The target is the mRNA interferase MazF from an unclassified Candidatus Kentron.

Target sequence: MPSMTTYNFGDVVLVGFPFTDLQTTKKRPAVVISRKTYQQNRPDVILMAVTSRIRQPLATGEAMLKDWQVAGLARPSVLKPLIATLEQRRIVKVMGRLSVADMADLDVLIQTILGNSPHE

Starting binder, a nanobody, numbered sequentially along its chain: QVQLVESGGGLVQAGGSLRLSCTASGYTGVFSYMAWYRQAPGKERELVAAISAGGYTEYADSVKGRFTISRDNTKNTVSLQMDSLKPEDTAVYYCNARIIDAYTGRRVNFWGQGTQVTVSS

Predicted starting complex, target first:
């Protein structure tokens, strides 16, 4: 059994790479989008970026987080369709967790921008 | 046109149970988010329980362990099983369903008309 820490879908985590300049140590929030069972069988987690740099109107694949405060974020924030795979050890800490409403929006974003739909 | 219709409200003695149901019509997809809210006289509307299409749930602290939310995506129905009812659970209960357009980020909320739940001591 893997001994590595696993994370839940919708956990908000602090990461240093890949969402920062390689020449800085700045850390950024991201949301876990990989399943726990995936993480238990690999040393990786898949993350979706979060930013407080908000431009209106939102671009395709973006969504405002309604309940950013309960998620552990310091400012109003947007989910962005910037997705990366990282080793679990690169997660600095868990900041919080998305509300069910914001997780529901995340599910729609993922289904809209990823994969192949037999209805398209 | 999307319509949400609640049923199952009524008068019940403290310690009793009720099951609320809400059925959506006029929408062919699956709502990503469905929830029950309540509003007592003189108070603001508050979340009671929520459920995502994927089955993630959350509950207000005041109802944890007593209420259970569930949904049937094939019938576009959300239900709230309310056990061990208390007089402070007395309120109008509203069904809520929501969609987001991922291309624009726009959200649309749908609300039912509400169903009264009254818990007598």
């Amino acid at each position: 059994m893997p001994s590595m820490t696993t994370y839940n879908f919708g956990d908000v985590v602090l990461v240093g790479f890949p969402f920062t300049d390689l020449q800085t140590t700045k850390k950024r929030p991201a949301v876990v989008i990989s399943r726990k069972t995936y993480q238990q069988n690999r040393p990786d987690v898949i993350l979706m970026a979060v930013t407080s740099r908000i431009r209106q109107p939102l671009a395709t694949g973006e969504a405002m987080l309604k309940d950013w405060q309960v998620a552990g974020l310091a400012r109003p924030s947007v989910l962005k369709p910037l997705i990366a795979t990282l080793e679990q050890r690169r997660i600095v800490k868990v900041m919080g967790r998305l509300s069910v409403a914001d997780m529901a929006d995340l599910d729609v974003l993922i289904q809209t921008i990823l994969g192949n739909s037999p209805h398209e | 046109q999307v319509q949400l219709v609640e049923s199952g409200g009524g008068l019940v003695q403290a310690g009793g149970s009720l099951r609320l149901s809400c059925t959506a019509s006029g929408y062919t997809g699956v709502f990503s988010y469905m929830a029950w809210y309540r509003q007592a006289p003189g108070k603001e509307r508050e979340l009671v329980a929520a459920i995502s299409a994927g089955g993630y749930t959350e509950y207000a602290d005041s109802v944890k362990g007593r209420f259970t939310i569930s949904r049937d995506n094939t019938k576009n129905t959300v239900s709230l099983q309310m056990d061990s009812l208390k007089p402070e659970d007395t309120a109008v209960y509203y069904c809520n369903a929501r969609i987001i357009d991922a291309y624009t980020g726009r959200r649309v909320n749908f609300w039912g008309q509400g169903t009264q739940v009254t818990v007598s001591s």

Every structure and outcome described here is a model prediction, not an experimental result.

Step 1 tests mutant p.Ile100Leu, and predicted target binding is enhanced. Binder position 100, in CDR3, rests against Asp105 and Val108 on a target helix both before and after the swap. Leucine is as large and as hydrophobic as isoleucine but branches farther from the backbone, so the gain probably comes from a better fit to the same surface. This variant becomes the current lead.

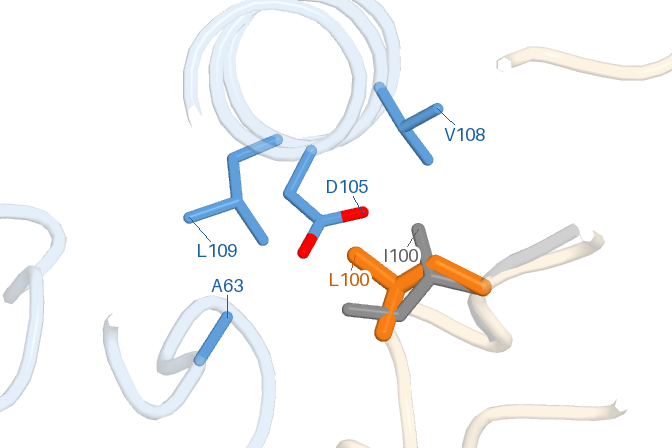
The p.Ile100Leu swap beside target Ala63, Asp105, Val108 and Leu109, with the old side chain in gray, the new one in orange and target residues in blue. These views use one predicted model apiece and draw its polar contacts as dashes; the text counts only contacts that most of the models share.

Introduced into this binder in step 2, p.Thr28Ser is predicted to be a neutral change for binding. Neither threonine nor serine at this CDR1 position makes lasting contact with the target, so the missing methyl group has little to affect. The current lead keeps Thr28.

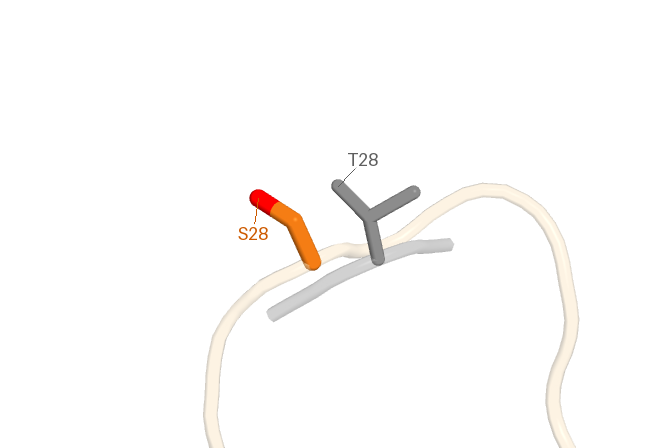
The p.Thr28Ser swap, with no target residue near enough to be drawn.

In the p.Tyr33Phe variant of step 3, modelled recognition of the target is on a par with that of the current lead. Both rings lie against target Val100, Ala101 and Ala104, a nonpolar patch on the helix. This CDR1 residue appears to work through its aromatic ring, with little help from the hydroxyl. Tyr33 stays.

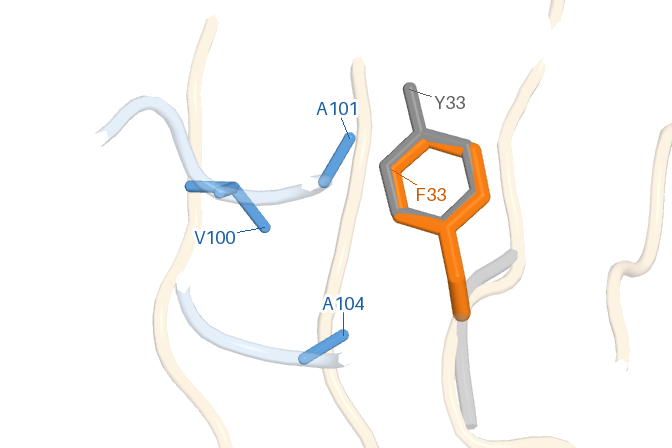
The p.Tyr33Phe swap beside target Val100, Ala101 and Ala104.

Step 4 brings mutant p.Gly105Glu, whose predicted target binding is diminished. The binder's Gly105, in CDR3, only grazes target Glu62, whereas the glutamate leans on target Leu58. Meanwhile, the backbone hydrogen bonds from binder Ala102 to target Gly61 and from binder Tyr103 to target Thr60 disappear. The loop may need glycine's flexibility to hold its shape, or the new acid may be pushed away by Glu62. The swap is dropped.

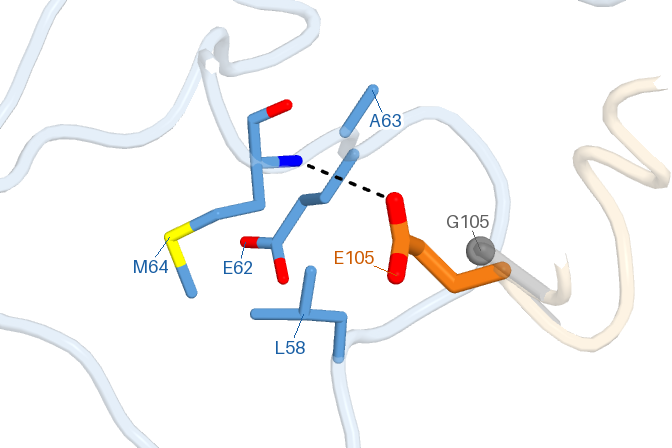
The p.Gly105Glu swap beside target Leu58, Glu62, Ala63 and Met64.

Introduced in step 5, p.Ala50Leu is a major setback for predicted binding. Binder Ala50, in CDR2, sits against target Val100, and leucine reaches target Ala101 as well. Elsewhere, binder Ser32 gains a hydrogen bond to target Asp105, and binder Arg107 settles against target Lys66. However, binder Tyr33 loses touch with Val100, and binder Glu58 loses its hydrogen bond to that residue's backbone. The larger side chain seems to disturb a close fit around Val100, at a cost that the new contacts do not repay. Ala50 is retained.

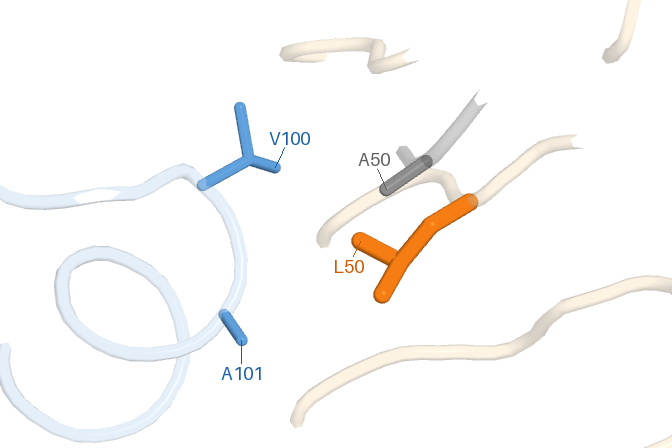
The p.Ala50Leu swap beside target Val100 and Ala101.

In the p.Tyr33Gly + p.Ser52Leu variant of step 6, predicted recognition of the target is far poorer than in the current lead. Binder Tyr33 normally covers target Val100, Ala101 and Ala104, and binder Ser52, in CDR2, also meets Ala104. With both replaced, the binder has no reliably modelled position on the target. Losing the ring could leave a cavity, and adding leucine could crowd the helix, but this pair cannot tell the two effects apart. Neither swap is kept.

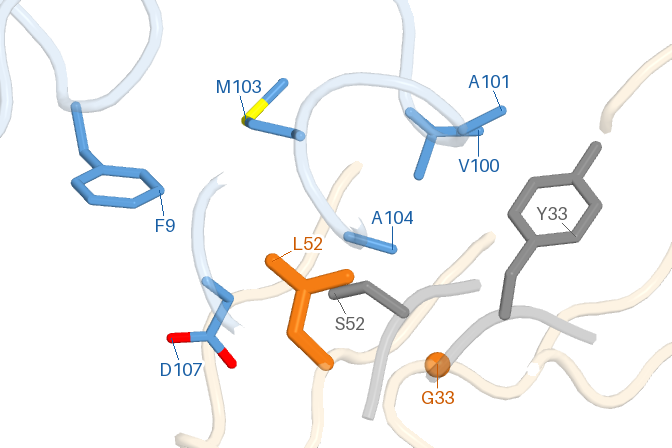
The p.Tyr33Gly + p.Ser52Leu swaps beside target Phe9, Val100, Ala101, Met103, Ala104 and Asp107.

Step 7 examines mutant p.Ile51Asp, and predicted target binding is preserved. This CDR2 residue only brushes target Val100, whether it is isoleucine or aspartate, which may explain why so drastic a chemical change matters so little. In nanobodies this side chain usually points into the binder's own core, so an unchanged binding prediction is no assurance that a charge would suit the fold. The current lead keeps Ile51.

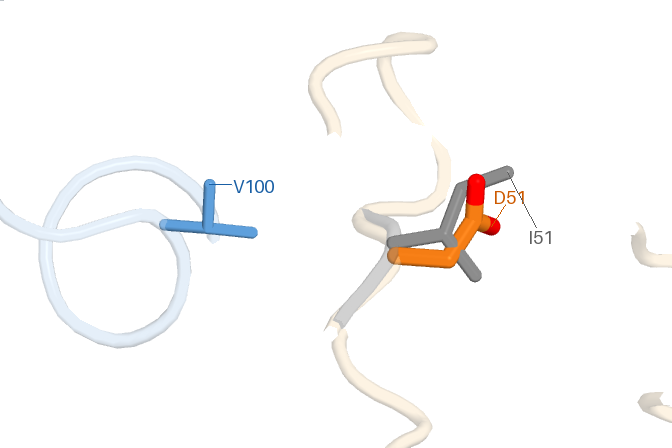
The p.Ile51Asp swap beside target Val100.

Introduced together in step 8, p.Arg98Tyr + p.Tyr103Arg amount to a neutral change for predicted binding. Binder Arg98, in CDR3, forms a salt bridge with target Asp105 and both touches and hydrogen-bonds to target Ala101, but it also lies near the positive charge of target Lys66. Tyrosine keeps the bond to the Ala101 backbone, trades the salt bridge for a hydrogen bond and packing against Asp105, and removes the like-charge pairing. At binder position 103, tyrosine rests on target Thr60 and Thr112 and bonds to Thr60 through its backbone, whereas arginine merely skims target Leu58, Ala59 and Thr60. A gain and a loss may cancel, or both effects may be small. The pair is not carried forward.

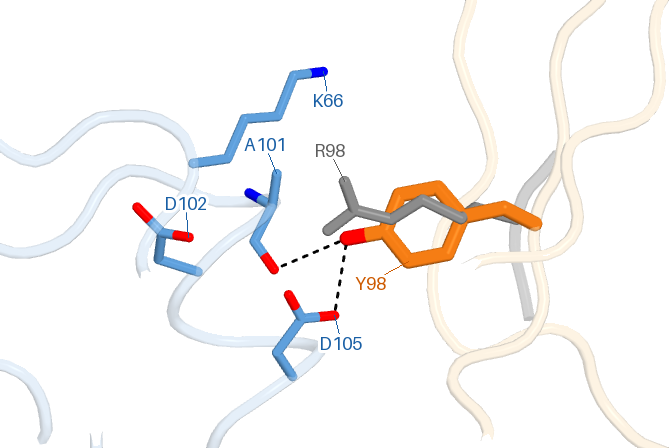
The p.Arg98Tyr swap beside target Lys66, Ala101, Asp102 and Asp105.

In the p.Ser52Arg variant of step 9, modelled recognition of the target falls far below that of the current lead. The binder's small Ser52 fits against target Ala104, and with arginine in its place no dependable arrangement of the complex emerges. There is probably too little room for a long, charged side chain. Crowding could also account for the result with leucine in step 6, although Tyr33 is missing there too. Ser52 stays.

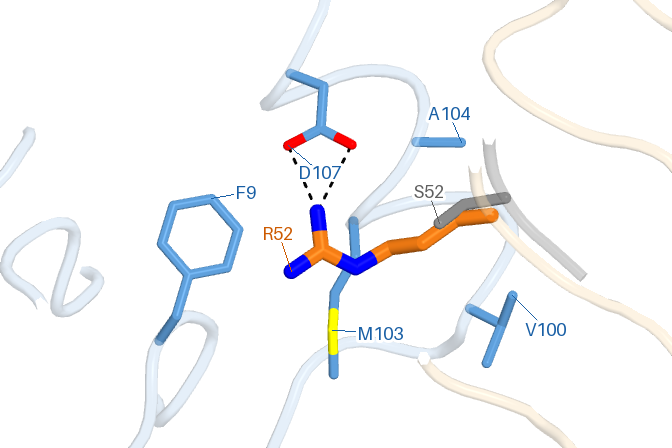
The p.Ser52Arg swap beside target Phe9, Val100, Met103, Ala104 and Asp107.

Step 10 tests mutant p.Tyr103Ser, and target binding is predicted to be preserved. Serine gives up the ring's packing against target Thr60 and Thr112 but keeps the backbone hydrogen bond to Thr60. The ring thus appears to add little, in keeping with the tolerance of arginine here in step 8. The current lead retains Tyr103.

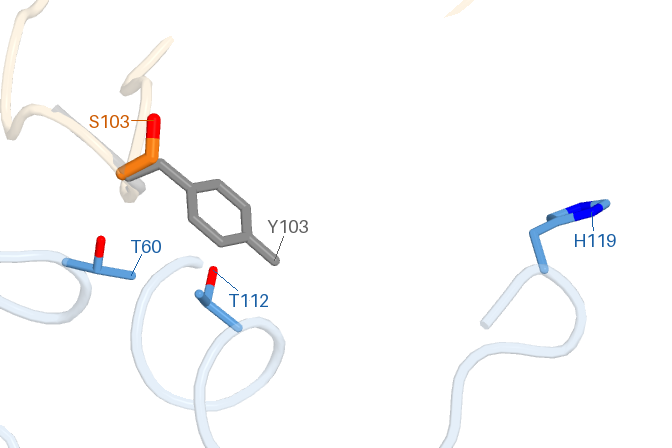
The p.Tyr103Ser swap beside target Thr60, Thr112 and His119.

Introduced in step 11, p.Leu100Glu is a severe setback for predicted binding. Like leucine, the binder's glutamate lies against target Asp105 and Val108, but it puts a negative charge beside the aspartate and a polar group on the valine. Other CDR3 contacts change too. Binder Ala102 loses its backbone bond to target Gly61 and its contact with target Thr112, binder Tyr103 loses its bond to target Thr60, and binder Arg107 ends up against the similarly charged target Lys66. A hydrophobic residue at position 100 seems to anchor the whole loop, so Leu100 remains.

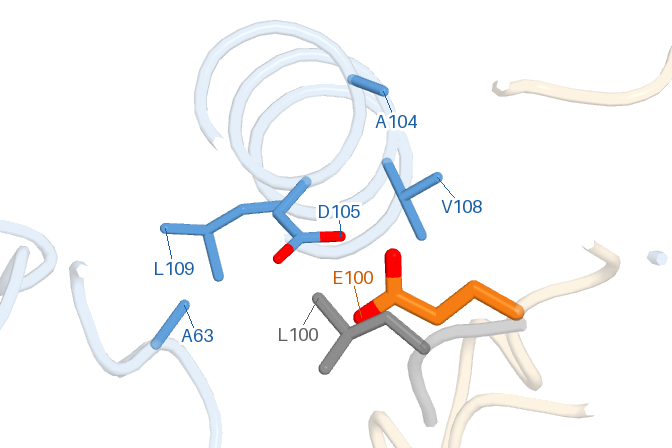
The p.Leu100Glu swap beside target Ala63, Ala104, Asp105, Val108 and Leu109.

In the p.Tyr56Asp + p.Ala102Gly variant of step 12, predicted recognition of the target roughly equals that of the current lead. Binder Tyr56, in CDR2, touches target Phe9 and Met103, while aspartate reaches only Met103. Glycine at binder position 102 loses alanine's contact with target Thr112 but keeps the backbone hydrogen bond to target Gly61. Either the lost packing is of little value or one swap offsets the other. The pair is set aside.

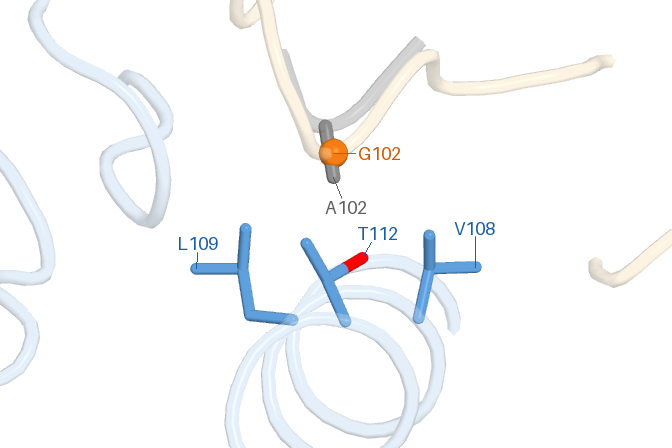
The p.Ala102Gly swap beside target Val108, Leu109 and Thr112.

Step 13 brings mutant p.Ile51Leu + p.Leu100Ile, with diminished target binding predicted. Binder position 51 still hardly reaches target Val100, and binder position 100 still rests on target Asp105 and Val108, so the contacts do not explain the decline. The return to isoleucine is the likelier cause, since it undoes the swap tested alone in step 1 and position 51 tolerates even aspartate. Neither change is adopted.

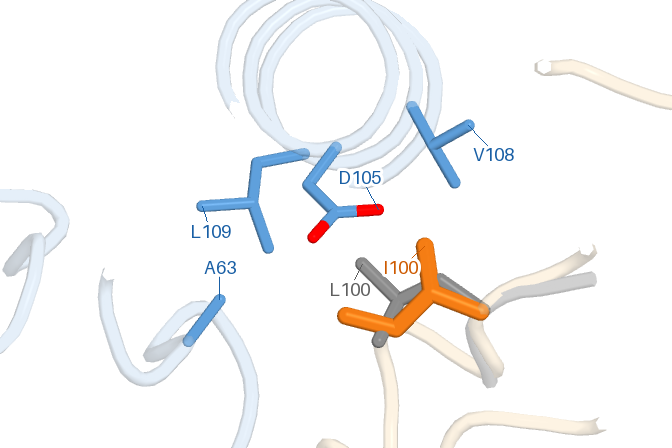
The p.Leu100Ile swap beside target Ala63, Asp105, Val108 and Leu109.

Introduced together in step 14, p.Asp101Asn + p.Ala102Gly are an improvement for predicted binding. Binder position 101, in CDR3, has no persistent target contact as either aspartate or asparagine. Gly102 again keeps the backbone bond to target Gly61 while losing touch with target Thr112. No new contact accounts for the gain. Removing a negative charge may help near acidic target residues such as Asp105, or glycine may ease the bend of the loop, but neither swap is tested alone. Both enter the current lead.

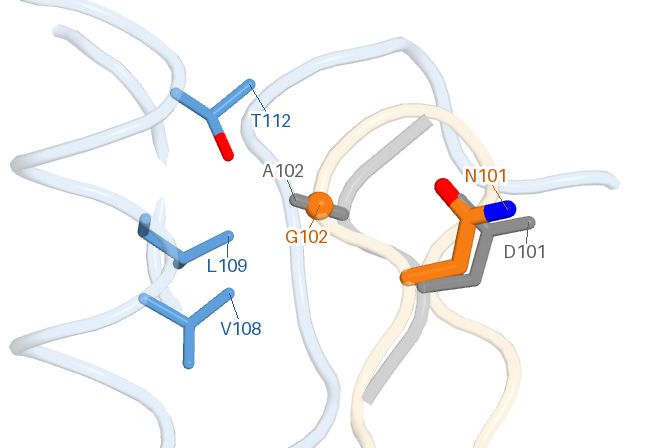
The p.Asp101Asn + p.Ala102Gly swaps beside target Val108, Leu109 and Thr112.

In the p.Arg98Ala variant of step 15, modelled recognition of the target is improved over the current lead. In that lead, binder Arg98 no longer forms its earlier salt bridge with target Asp105 and simply presses against target Lys66, positive charge beside positive charge. Alanine makes no lasting target contact, so the benefit probably comes from relieving repulsion or crowding. Tyrosine also removes the charge in step 8, with no net gain, but there it replaces a salt-bridged arginine and comes with a second swap. Ala98 joins the current lead.

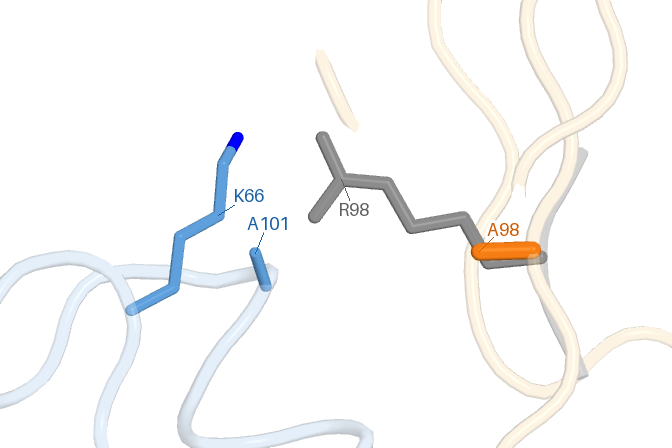
The p.Arg98Ala swap beside target Lys66 and Ala101.

Step 16 examines mutant p.Val30Thr, and predicted target binding is preserved. Threonine resembles valine in shape but carries a hydroxyl. Neither engages the target steadily from this part of CDR1, so the added polarity has no evident partner. Val30 stays.

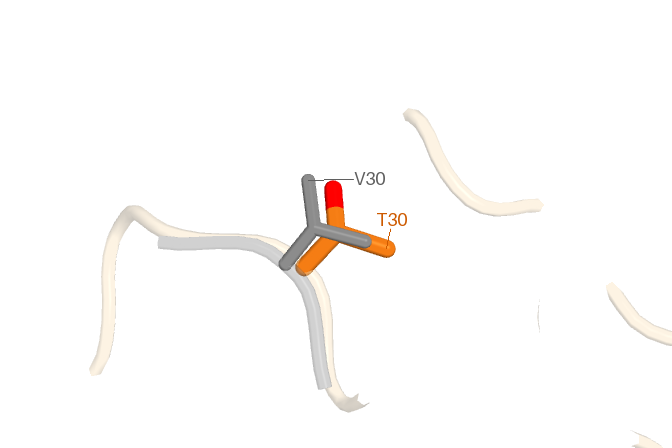
The p.Val30Thr swap, with no target residue near enough to be drawn.

Introduced in step 17, p.Thr28Ser + p.Val108Thr are expected to be a neutral change for binding. The binder's positions 28, in CDR1, and 108, in CDR3, lack stable target contacts before and after the swaps. As in step 2, a modest change away from the contact surface appears to count for little, and the current lead is unchanged.

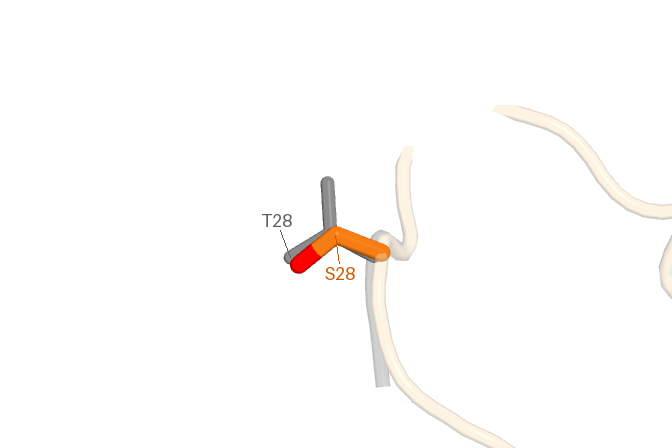
The p.Thr28Ser swap, which has no target residue close enough to be shown.

The best design overall is the lead from step 15, p.Arg98Ala + p.Ile100Leu + p.Asp101Asn + p.Ala102Gly, with all its swaps in CDR3. It is predicted to bind far better than the starting nanobody, and its interface is modelled with confidence.

Final sequence: QVQLVESGGGLVQAGGSLRLSCTASGYTGVFSYMAWYRQAPGKERELVAAISAGGYTEYADSVKGRFTISRDNTKNTVSLQMDSLKPEDTAVYYCNAAILNGYTGRRVNFWGQGTQVTVSS

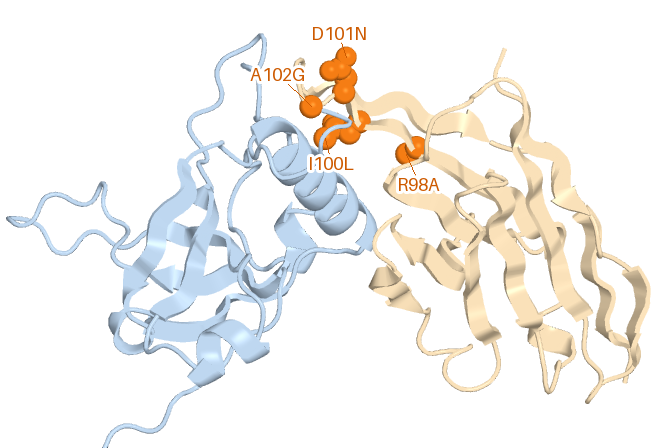
The whole final complex, with the target in pale blue, the binder in pale orange and the side chains that differ from the start as orange spheres.

Against this MazF, the predictions favor a close, largely nonpolar fit along the helical surface from target Val100 to Thr112. Around target Val100, Ala101 and Ala104, they favor an aromatic ring at binder position 33, either tyrosine or phenylalanine, and small residues at binder positions 50 and 52. Binder Glu58 adds a hydrogen bond to the Val100 backbone, while binder Tyr56 covers target Phe9 and Met103 but may be replaceable.

In CDR3, the predictions favor leucine at position 100, which in the final model nestles among target Ala63, Asp105, Val108 and Leu109. They also favor a loop that can lay the backbone of binder residues 102 and 103 against target Gly61 and Thr60, with the side chain at 103 mattering little. Asn101 and Gly102 are favored as a pair, as is a small, uncharged residue at binder position 98 near target Lys66, while binder Arg107 supplies the salt bridge to target Asp105. The changes to avoid, by these predictions, are added bulk at binder positions 50 and 52, an acidic side chain at binder position 100, and glutamate in place of the binder's Gly105.